Client: The target is the GyrI-like domain-containing protein from Actinomycetes, and the binder is a 72-residue minibinder.

Target sequence: MTSIRIIEGTEQPTAGIRERVRMDDLASFFSRAFHDTLEALQEQGVSASGAPFGKYYGTPTETVDVEAGYPIVTHFVPTRNVISGMLPAGRRLEATHVGPYKTIGSTYADAARLMSEANLAPAGLMWESYLSDPTTDPDPQHLLTRICWPVTKTATTSKHEDRR

Starting binder sequence: VPVSFDSNFNFPDDDFVDVFVALHFEDDDDDDDGDTAKGTMVFVYIDKNGKPTVQEQTFRFDRDALRDIFRR

Here is the predicted structure of the unmutated complex.
Amino acid sequence: MTSIRIIEGTEQPTAGIRERVRMDDLASFFSRAFHDTLEALQEQGVSASGAPFGKYYGTPTETVDVEAGYPIVTHFVPTRNVISGMLPAGRRLEATHVGPYKTIGSTYADAARLMSEANLAPAGLMWESYLSDPTTDPDPQHLLTRICWPVTKTATTSKHEDRR
Amino acid sequence: VPVSFDSNFNFPDDDFVDVFVALHFEDDDDDDDGDTAKGTMVFVYIDKNGKPTVQEQTFRFDRDALRDIFRR
Repeated sequence: MTSIRIIEGTEQPTAGIRERVRMDDLASFFSRAFHDTLEALQEQGVSASGAPFGKYYGTPTETVDVEAGYPIVTHFVPTRNVISGMLPAGRRLEATHVGPYKTIGSTYADAARLMSEANLAPAGLMWESYLSDPTTDPDPQHLLTRICWPVTKTATTSKHEDRR
Repeated sequence: VPVSFDSNFNFPDDDFVDVFVALHFEDDDDDDDGDTAKGTMVFVYIDKNGKPTVQEQTFRFDRDALRDIFRR
């Protein structure tokens, strides 16, 4: 059962790694980013406060501007390539996708339709939180993915500012 | 981590307003070798009318990497 709504979200501090990554390197990037972030958190006695996230900036080409890491609730001092960041506050579409990933495209389509009907547009970044652990429950029917998609009022000219 | 990526992936023409990459991880129980896990990349292309098109690609990686992602 998938749910989709527009909410006013709160800010969530994070620790993670952000890189511009080639498409064929994404899997190795995510593996390294999550591992190195957890190691840095452990070194400082900081606990991840929730599910791992993947955050995407802008429109992909052969490369993706991507950040991967964990939410935190205590202070983290950036170390090596692990940075302090945030999942931003503000108006966003939030969807919880239940089930296998082969149907997640229809969840994104429904989200886009809801934005259009509300005269909203994507703000140029989005993230996913991987709420279920497939190593402890491998049933794809039980997978939970939260999609968070910041929005702005529909604008007719903002596209020519995307070089920044 | 070894990754098998289909090089036939093509980005659509510039008729699309937004493009997203979503990366999903799952444990692949179909293969009893036990050394690999499966990830799925989902690309969602939304045109200016709000109509979506979806492409998916599957990749393989070490199962130990999957456990690291969720061990927090």

Consultant: Every gain, loss or tie given here is a computed estimate, as are the structures; none is a measurement.

Client: The starting design is the first running best. Its Ser4 lies in the loop near the start of the chain, with no steady contact to the target. Does p.Ser4Arg raise predicted binding?

Consultant: It doesn't; predicted binding is flat. Arg4 finds no steady partner either. The added length and positive charge probably change little because nothing on the target is in regular reach. The running best keeps Ser4.

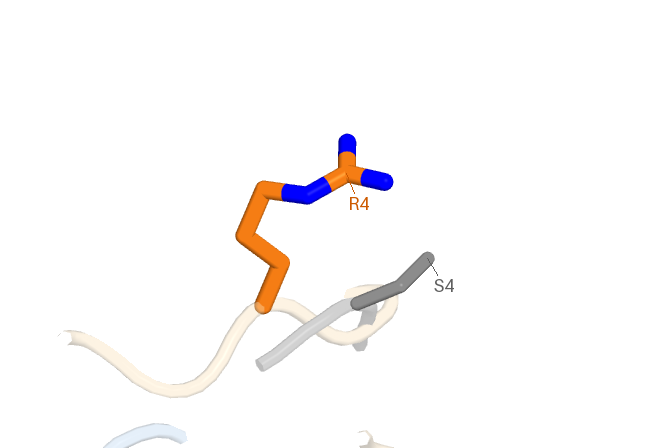
Close-up of p.Ser4Arg, with the old side chain gray and the new one orange; target residues would be blue, but none is close enough to be drawn. The close-ups each come from a single predicted structure, whose polar contacts are dashed; some don't hold up in repeat predictions, and the text doesn't count them.

Client: Next is p.Ile46Phe. Ile46 sits on the binder's second strand and rests against target Ala112, a helical residue. Which word fits the variant's predicted binding: stronger or weaker?

Consultant: Stronger, by a plain margin, so Phe46 is carried forward. The binder shifts in its modelled pose, and Phe46 touches target Ala112, Met115, Pro122 and Trp149. Elsewhere, binder His24 gains a hydrogen bond to target Glu128, while Val54, Phe59 and Leu66 each lose a contact. A likely reason is that the larger aromatic side chain covers more of this greasy patch.

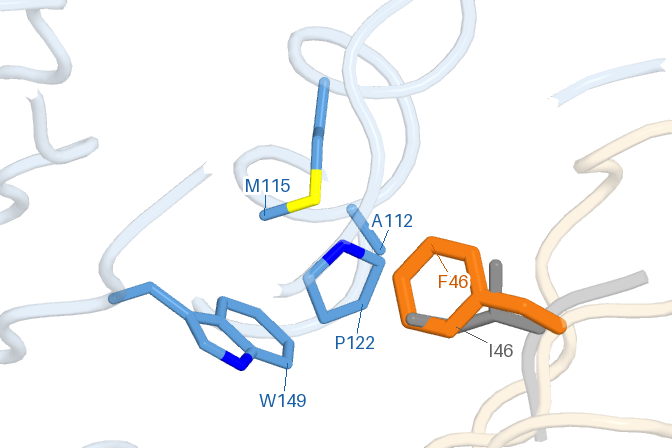
Close-up of p.Ile46Phe, the old binder laid onto the new pose, with target Ala112, Met115, Pro122 and Trp149.

Client: On the third strand, Glu56 only grazes target Tyr101, Lys102 and Gly105. Relative to the running best, is the p.Glu56Gln variant predicted to be a tighter or a looser binder?

Consultant: Neither; predicted affinity matches the running best, which keeps Glu56. The Gln56 side chain does form hydrogen bonds to the backbone of target Lys102 and Gly105, and binder Val54 gains Gly105, but binder Ala22 loses target Tyr108. The new bonds may simply be offset by what is given up elsewhere.

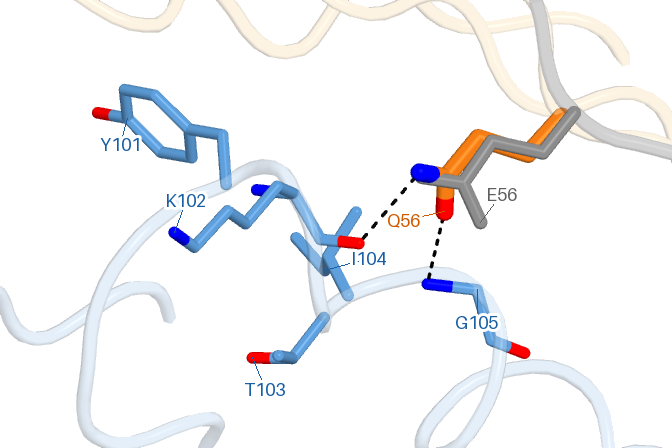
Close-up of p.Glu56Gln, with target Tyr101, Lys102, Thr103, Ile104 and Gly105.

Client: Back to position 46, where Phe46 touches target Ala112, Met115, Pro122 and Trp149. Is p.Phe46Tyr expected to improve affinity?

Consultant: No, predicted affinity drops, and Phe46 stays. The model gives no reliable placement for this variant, so the contacts of Tyr46 can't be read. Tyrosine keeps the ring but adds a polar hydroxyl, which may sit poorly among mostly greasy neighbours.

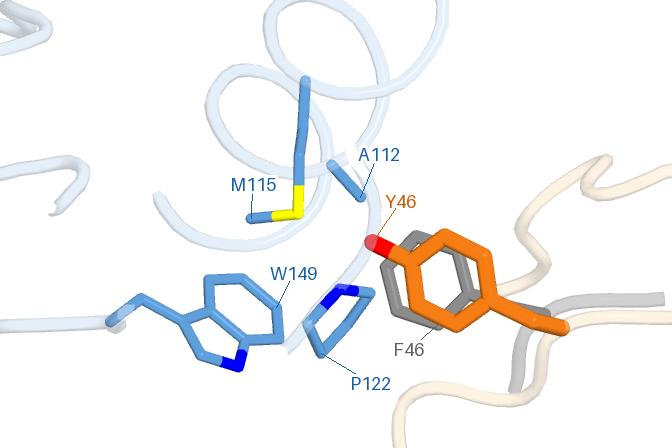
Close-up of p.Phe46Tyr, with target Ala112, Met115, Pro122 and Trp149.

Client: Now a pair, p.Asp6Pro + p.Val42Thr. Asp6 is in the first loop and has no steady contact; Val42, on the second strand, packs against target Gly105 and Tyr108. Would this variant be predicted to lose its grip?

Consultant: No, its predicted grip stays the same, and neither replacement is kept. Pro6 still touches nothing steadily. Thr42 holds Tyr108 but lets go of Gly105. Threonine is close to valine in size, which may be why so little changes, though the pair doesn't test either replacement alone.

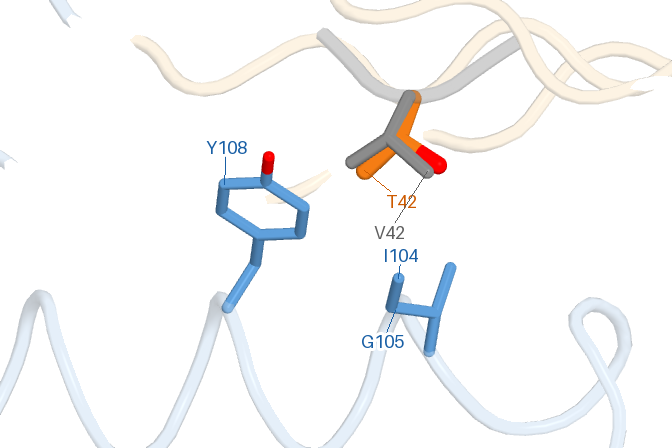
Close-up of p.Val42Thr from this pair, with target Ile104, Gly105 and Tyr108.

Client: Take p.Ala22Ser + p.Val42Thr. Ala22, on the first strand, touches target Tyr56 and Tyr108, and Val42 touches Gly105 and Tyr108. Might this variant be expected to bind more poorly?

Consultant: Yes, poorer binding is predicted, so both original residues stay. No trustworthy pose comes out, so the contacts can't explain the loss. Both replacements add a hydroxyl near the same tyrosine, but whether one of them or the combination is at fault remains open.

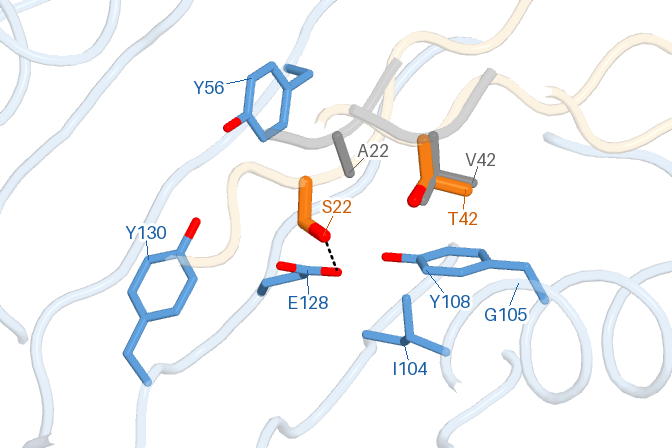
Close-up of p.Ala22Ser + p.Val42Thr, with target Tyr56, Ile104, Gly105, Tyr108, Glu128 and Tyr130.

Client: Two more on the first strand: p.Val21Ile + p.Leu23Tyr. Val21 touches target Tyr56, Pro60 and Val64. Leu23 packs against Leu26, and its backbone hydrogen-bonds to Tyr56. Does the pair raise predicted binding?

Consultant: It doesn't; the prediction is level, and the running best is unchanged. Ile21 keeps all three contacts. Tyr23 keeps the backbone bond and Leu26, and adds target Ala27 and Phe30. However, binder Phe25 loses those same two residues, so the larger ring may only be taking over contacts already made. Binder Pro52 also loses Ser116, while Val54 gains Gly105.

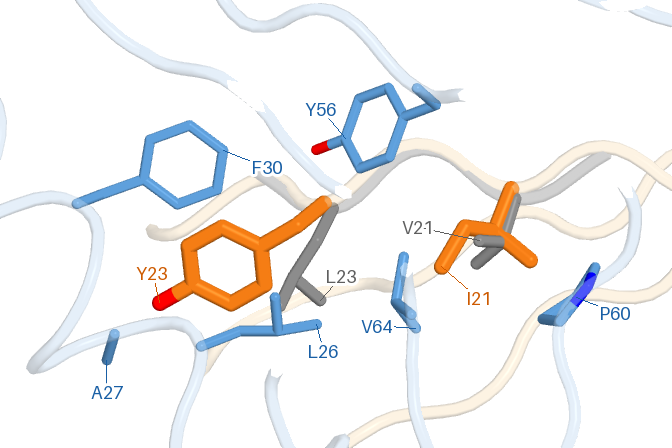
Close-up of p.Val21Ile + p.Leu23Tyr, with target Leu26, Ala27, Phe30, Tyr56, Pro60 and Val64.

Client: Consider p.Val42Leu + p.Glu56Asp. Val42 packs on target Gly105 and Tyr108; Glu56 brushes Tyr101, Lys102 and Gly105. Is predicted binding stronger or weaker?

Consultant: Weaker, so Val42 and Glu56 remain. Leu42 touches the same two residues as before, whereas Asp56 has no steady contact. Binder Asp68 gains a hydrogen bond to target Ser31, without rescuing the variant. Aspartate is shorter than glutamate and may fall short of the target, but the pair can't show which replacement does the harm.

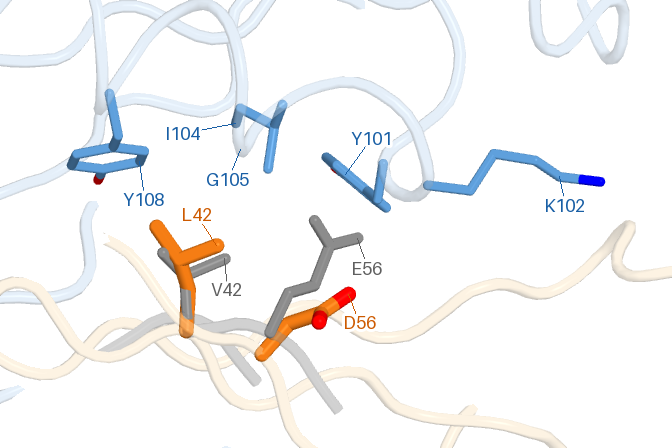
Close-up of p.Val42Leu + p.Glu56Asp, with target Tyr101, Lys102, Ile104, Gly105 and Tyr108.

Client: What about p.Val21Asn + p.Val44Met? Val21 touches target Tyr56, Pro60 and Val64, and Val44, on the second strand, touches Tyr108 and Trp149. Is this variant a tighter or a looser binder than the running best?

Consultant: Looser, by prediction, and both valines stay. The modelled pose is too uncertain to yield contacts. Asparagine puts a polar group where valine meets greasy side chains, which may count against it, but the methionine could matter just as much.

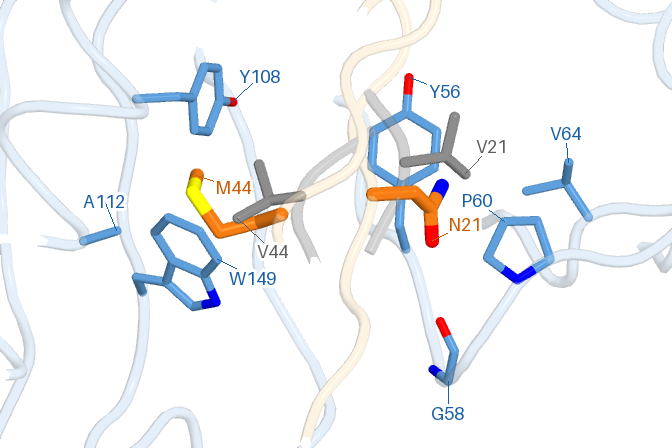
Close-up of p.Val21Asn + p.Val44Met, with target Tyr56, Gly58, Pro60, Val64, Tyr108, Ala112 and Trp149.

Client: Now p.Ala22Ser + p.Glu56Gln. Ala22 touches target Tyr56 and Tyr108, and Glu56 makes only light contact with Tyr101, Lys102 and Gly105. Is affinity expected to improve?

Consultant: No, predicted affinity is steady, and neither replacement is adopted. Ser22 keeps both tyrosines and adds a hydrogen bond to Tyr108. The Gln56 side chain again bonds to the backbone of Lys102 and Gly105. Binder Val54 gains Gly105, while Phe11 loses Thr61. Serine is still small, so it probably fits here, at least beside Gln56.

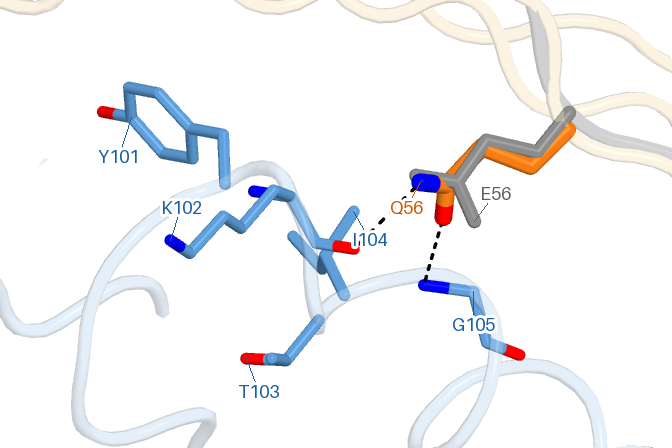
Close-up of p.Glu56Gln from this pair, with target Tyr101, Lys102, Thr103, Ile104 and Gly105.

Client: Asn49 lies in the loop between the second and third strands, without steady contact to the target. If p.Asn49Leu were made, would the binder lose grip?

Consultant: Yes, its grip is predicted to loosen, and Asn49 stays. The model can't place this variant dependably, and the old residue had no contact to lose, so the interface doesn't explain the result. Swapping a polar loop residue for a greasy one may disturb the binder itself, but that is only a guess.

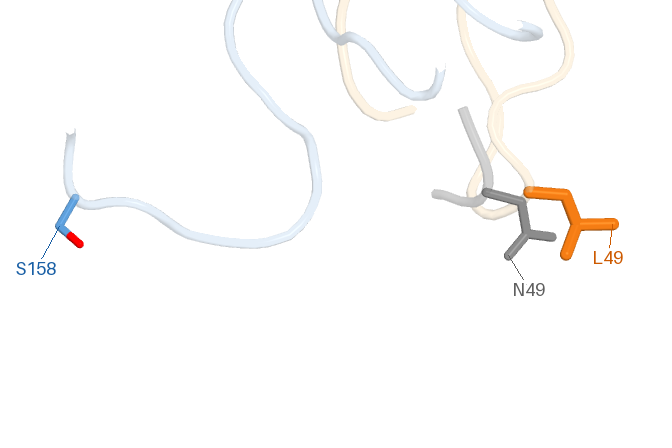
Close-up of p.Asn49Leu, with target Ser158.

Client: On the binder's helix, Leu66 barely reaches target Ser31. Might p.Leu66Lys be expected to bind more poorly?

Consultant: No; predicted binding is similar, and the running best keeps Leu66. Lys66 makes no steady contact. With so little contact there to begin with, a charged side chain probably costs little.

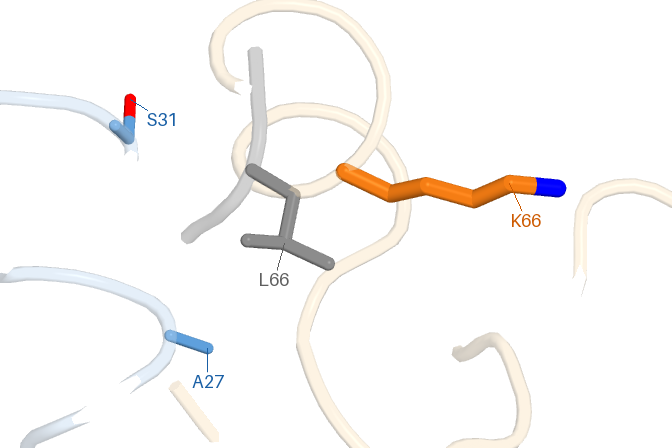
Close-up of p.Leu66Lys, with target Ala27 and Ser31.

Client: Val54, on the third strand, packs against target Ala109. Does p.Val54Phe raise predicted binding?

Consultant: It doesn't; it lowers it, and Val54 is retained. There is no dependable pose to show where Phe54 goes. The ring is much bulkier than valine and may not fit the space against this helix.

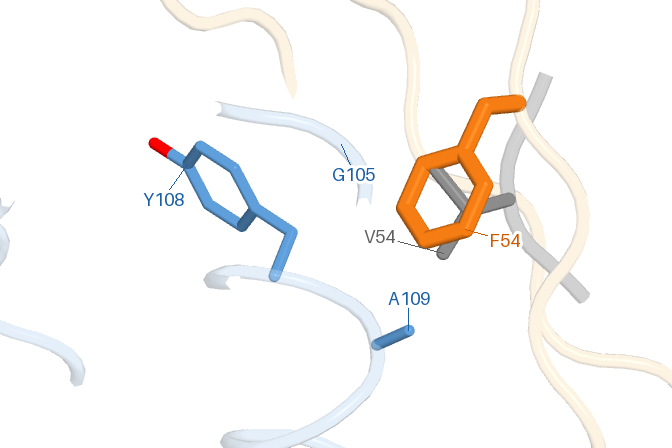
Close-up of p.Val54Phe, with target Gly105, Tyr108 and Ala109.

Client: Position 46 again, with p.Phe46Ala. Phe46 still covers target Ala112, Met115, Pro122 and Trp149. Stronger or weaker?

Consultant: Weaker by a large margin, as predicted, so Phe46 stays. The placement is unreliable, and no contacts can be assigned to Ala46. Alanine removes the whole ring, and probably most of the greasy surface that covered this patch.

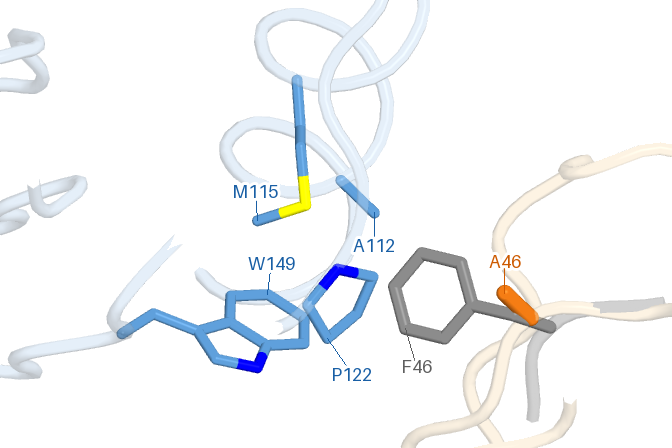
Close-up of p.Phe46Ala, with target Ala112, Met115, Pro122 and Trp149.

Client: Then p.Val19Ala + p.Leu23Ala, both on the first strand. Val19 packs on target Thr59 and Pro60. Leu23 packs on Leu26 and has its backbone bond to Tyr56. Tighter or looser than the running best?

Consultant: Looser, according to the prediction, and both residues are kept. The pose isn't firm enough to read. Two greasy side chains are trimmed at once, which may cost contact, but the pair doesn't say which trim matters.

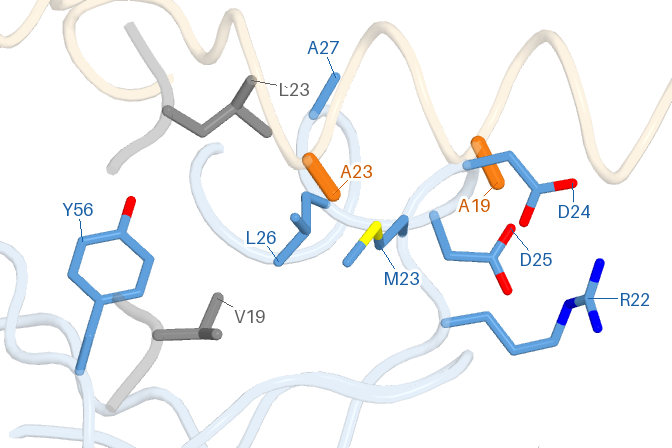
Close-up of p.Val19Ala + p.Leu23Ala, laid onto the earlier design's pose, with target Arg22, Met23, Asp24, Asp25, Leu26, Ala27 and Tyr56.

Client: And p.Leu23Ala by itself, with Leu23 making the same contacts to Leu26 and Tyr56? Is affinity predicted to improve?

Consultant: Yes, by a large margin, and Ala23 joins Phe46 in the running best. Ala23 keeps the backbone hydrogen bond to Tyr56 but gives up Leu26, which binder Met41 now touches. Binder Ala65 gains Ala27, and Asp68 gains a hydrogen bond to Ser31, while Ile69 loses Phe34. The smaller side chain may give its neighbours room to settle closer.

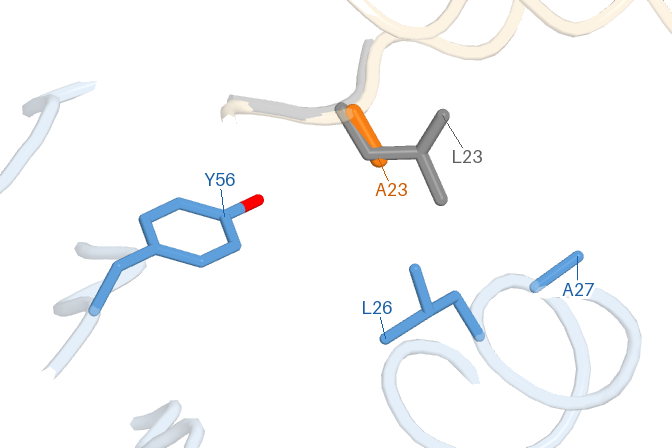
Close-up of p.Leu23Ala, with target Leu26, Ala27 and Tyr56.

Client: Next, p.Asp18Arg + p.Ala65Leu. Asp18, on the first strand, packs on target Pro122; Ala65, on the helix, packs on Ala27. Would this variant lose its grip?

Consultant: No, its grip is predicted to tighten, by a plain margin, and both replacements are carried forward. The Arg18 side chain still packs on Pro122 and now hydrogen-bonds to its backbone. Leu65 touches Ala27, Ser28 and Ser31, with a backbone hydrogen bond to Ser31. Binder Phe20 loses Gly124, and Asp68 loses its bond to Ser31. Both new side chains are longer and may reach more of the target, but the gain belongs to the pair.

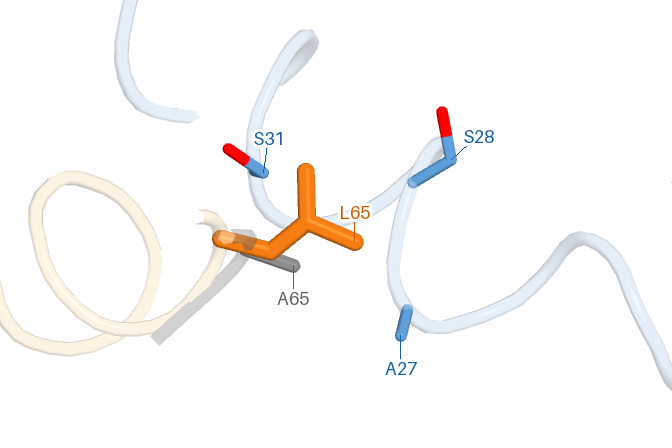
Close-up of p.Ala65Leu from this pair, with target Ala27, Ser28 and Ser31.

Client: Now p.Val19Ala alone, on this newer background. Val19 packs on target Thr59 and Pro60. Might it bind more poorly?

Consultant: Yes, much poorer binding is predicted, and Val19 stays. Ala19 still touches Pro60, and its backbone hydrogen-bonds to Thr59. Binder Phe20 gains Gly124 and Glu56 gains Gly105, but Leu65 loses its backbone bond to Ser31. Alanine probably fills too little of the space valine occupies.

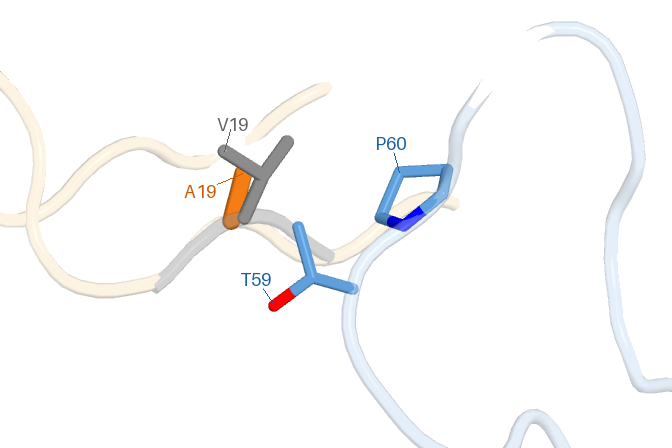
Close-up of p.Val19Ala, with target Thr59 and Pro60.

Client: Which design is the overall best?

Consultant: The one carrying p.Asp18Arg + p.Leu23Ala + p.Ile46Phe + p.Ala65Leu. It is predicted to bind far better than the starting design.

Final binder sequence: VPVSFDSNFNFPDDDFVRVFVAAHFEDDDDDDDGDTAKGTMVFVYFDKNGKPTVQEQTFRFDRDLLRDIFRR

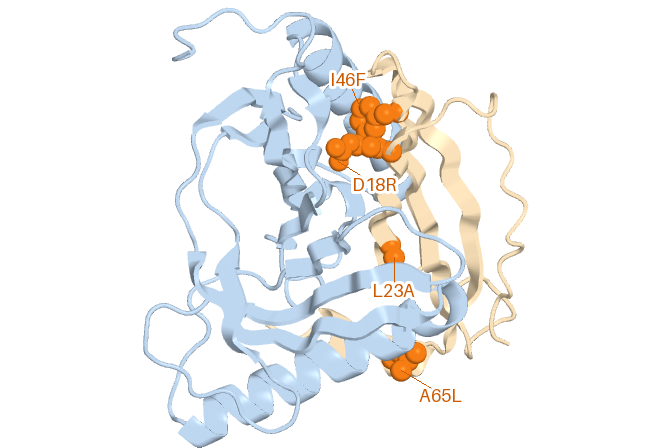
The whole final complex, with the target pale blue, the binder pale orange and the side chains that differ from the start shown as orange spheres.

Client: What does this target want from a binder?

Consultant: The predictions favor a greasy, closely fitted face. Position 46 is the clearest case: phenylalanine against target Ala112, Met115, Pro122 and Trp149 does better than isoleucine or tyrosine, and far better than alanine. Position 19 favors valine against Thr59 and Pro60; alanine is too little. Position 23 favors the reverse, a small alanine that keeps its backbone bond to Tyr56.

Arginine at 18, near Pro122, and leucine at 65, near Ala27, Ser28 and Ser31, are favored together; their separate shares are unknown. Position 54 favors valine over phenylalanine beside Ala109. At 56, glutamate and glutamine come out level, while aspartate is doubtful, having been tried only alongside Leu42. Alanine suits position 22; serine is level in one pair and part of a weaker one. Valine is the safer choice at 42, since threonine's pairs also disagree. Keeping valine at 21 and 44 is prudent too, though the losing pair there doesn't say which change hurts.

What the predictions advise against is a polar group or lost bulk at 46, a trimmed side chain at 19, extra bulk at 54, and leucine at loop position 49, even though Asn49 touches nothing. Positions 4 and 66 tolerate a positive charge but gain nothing from it.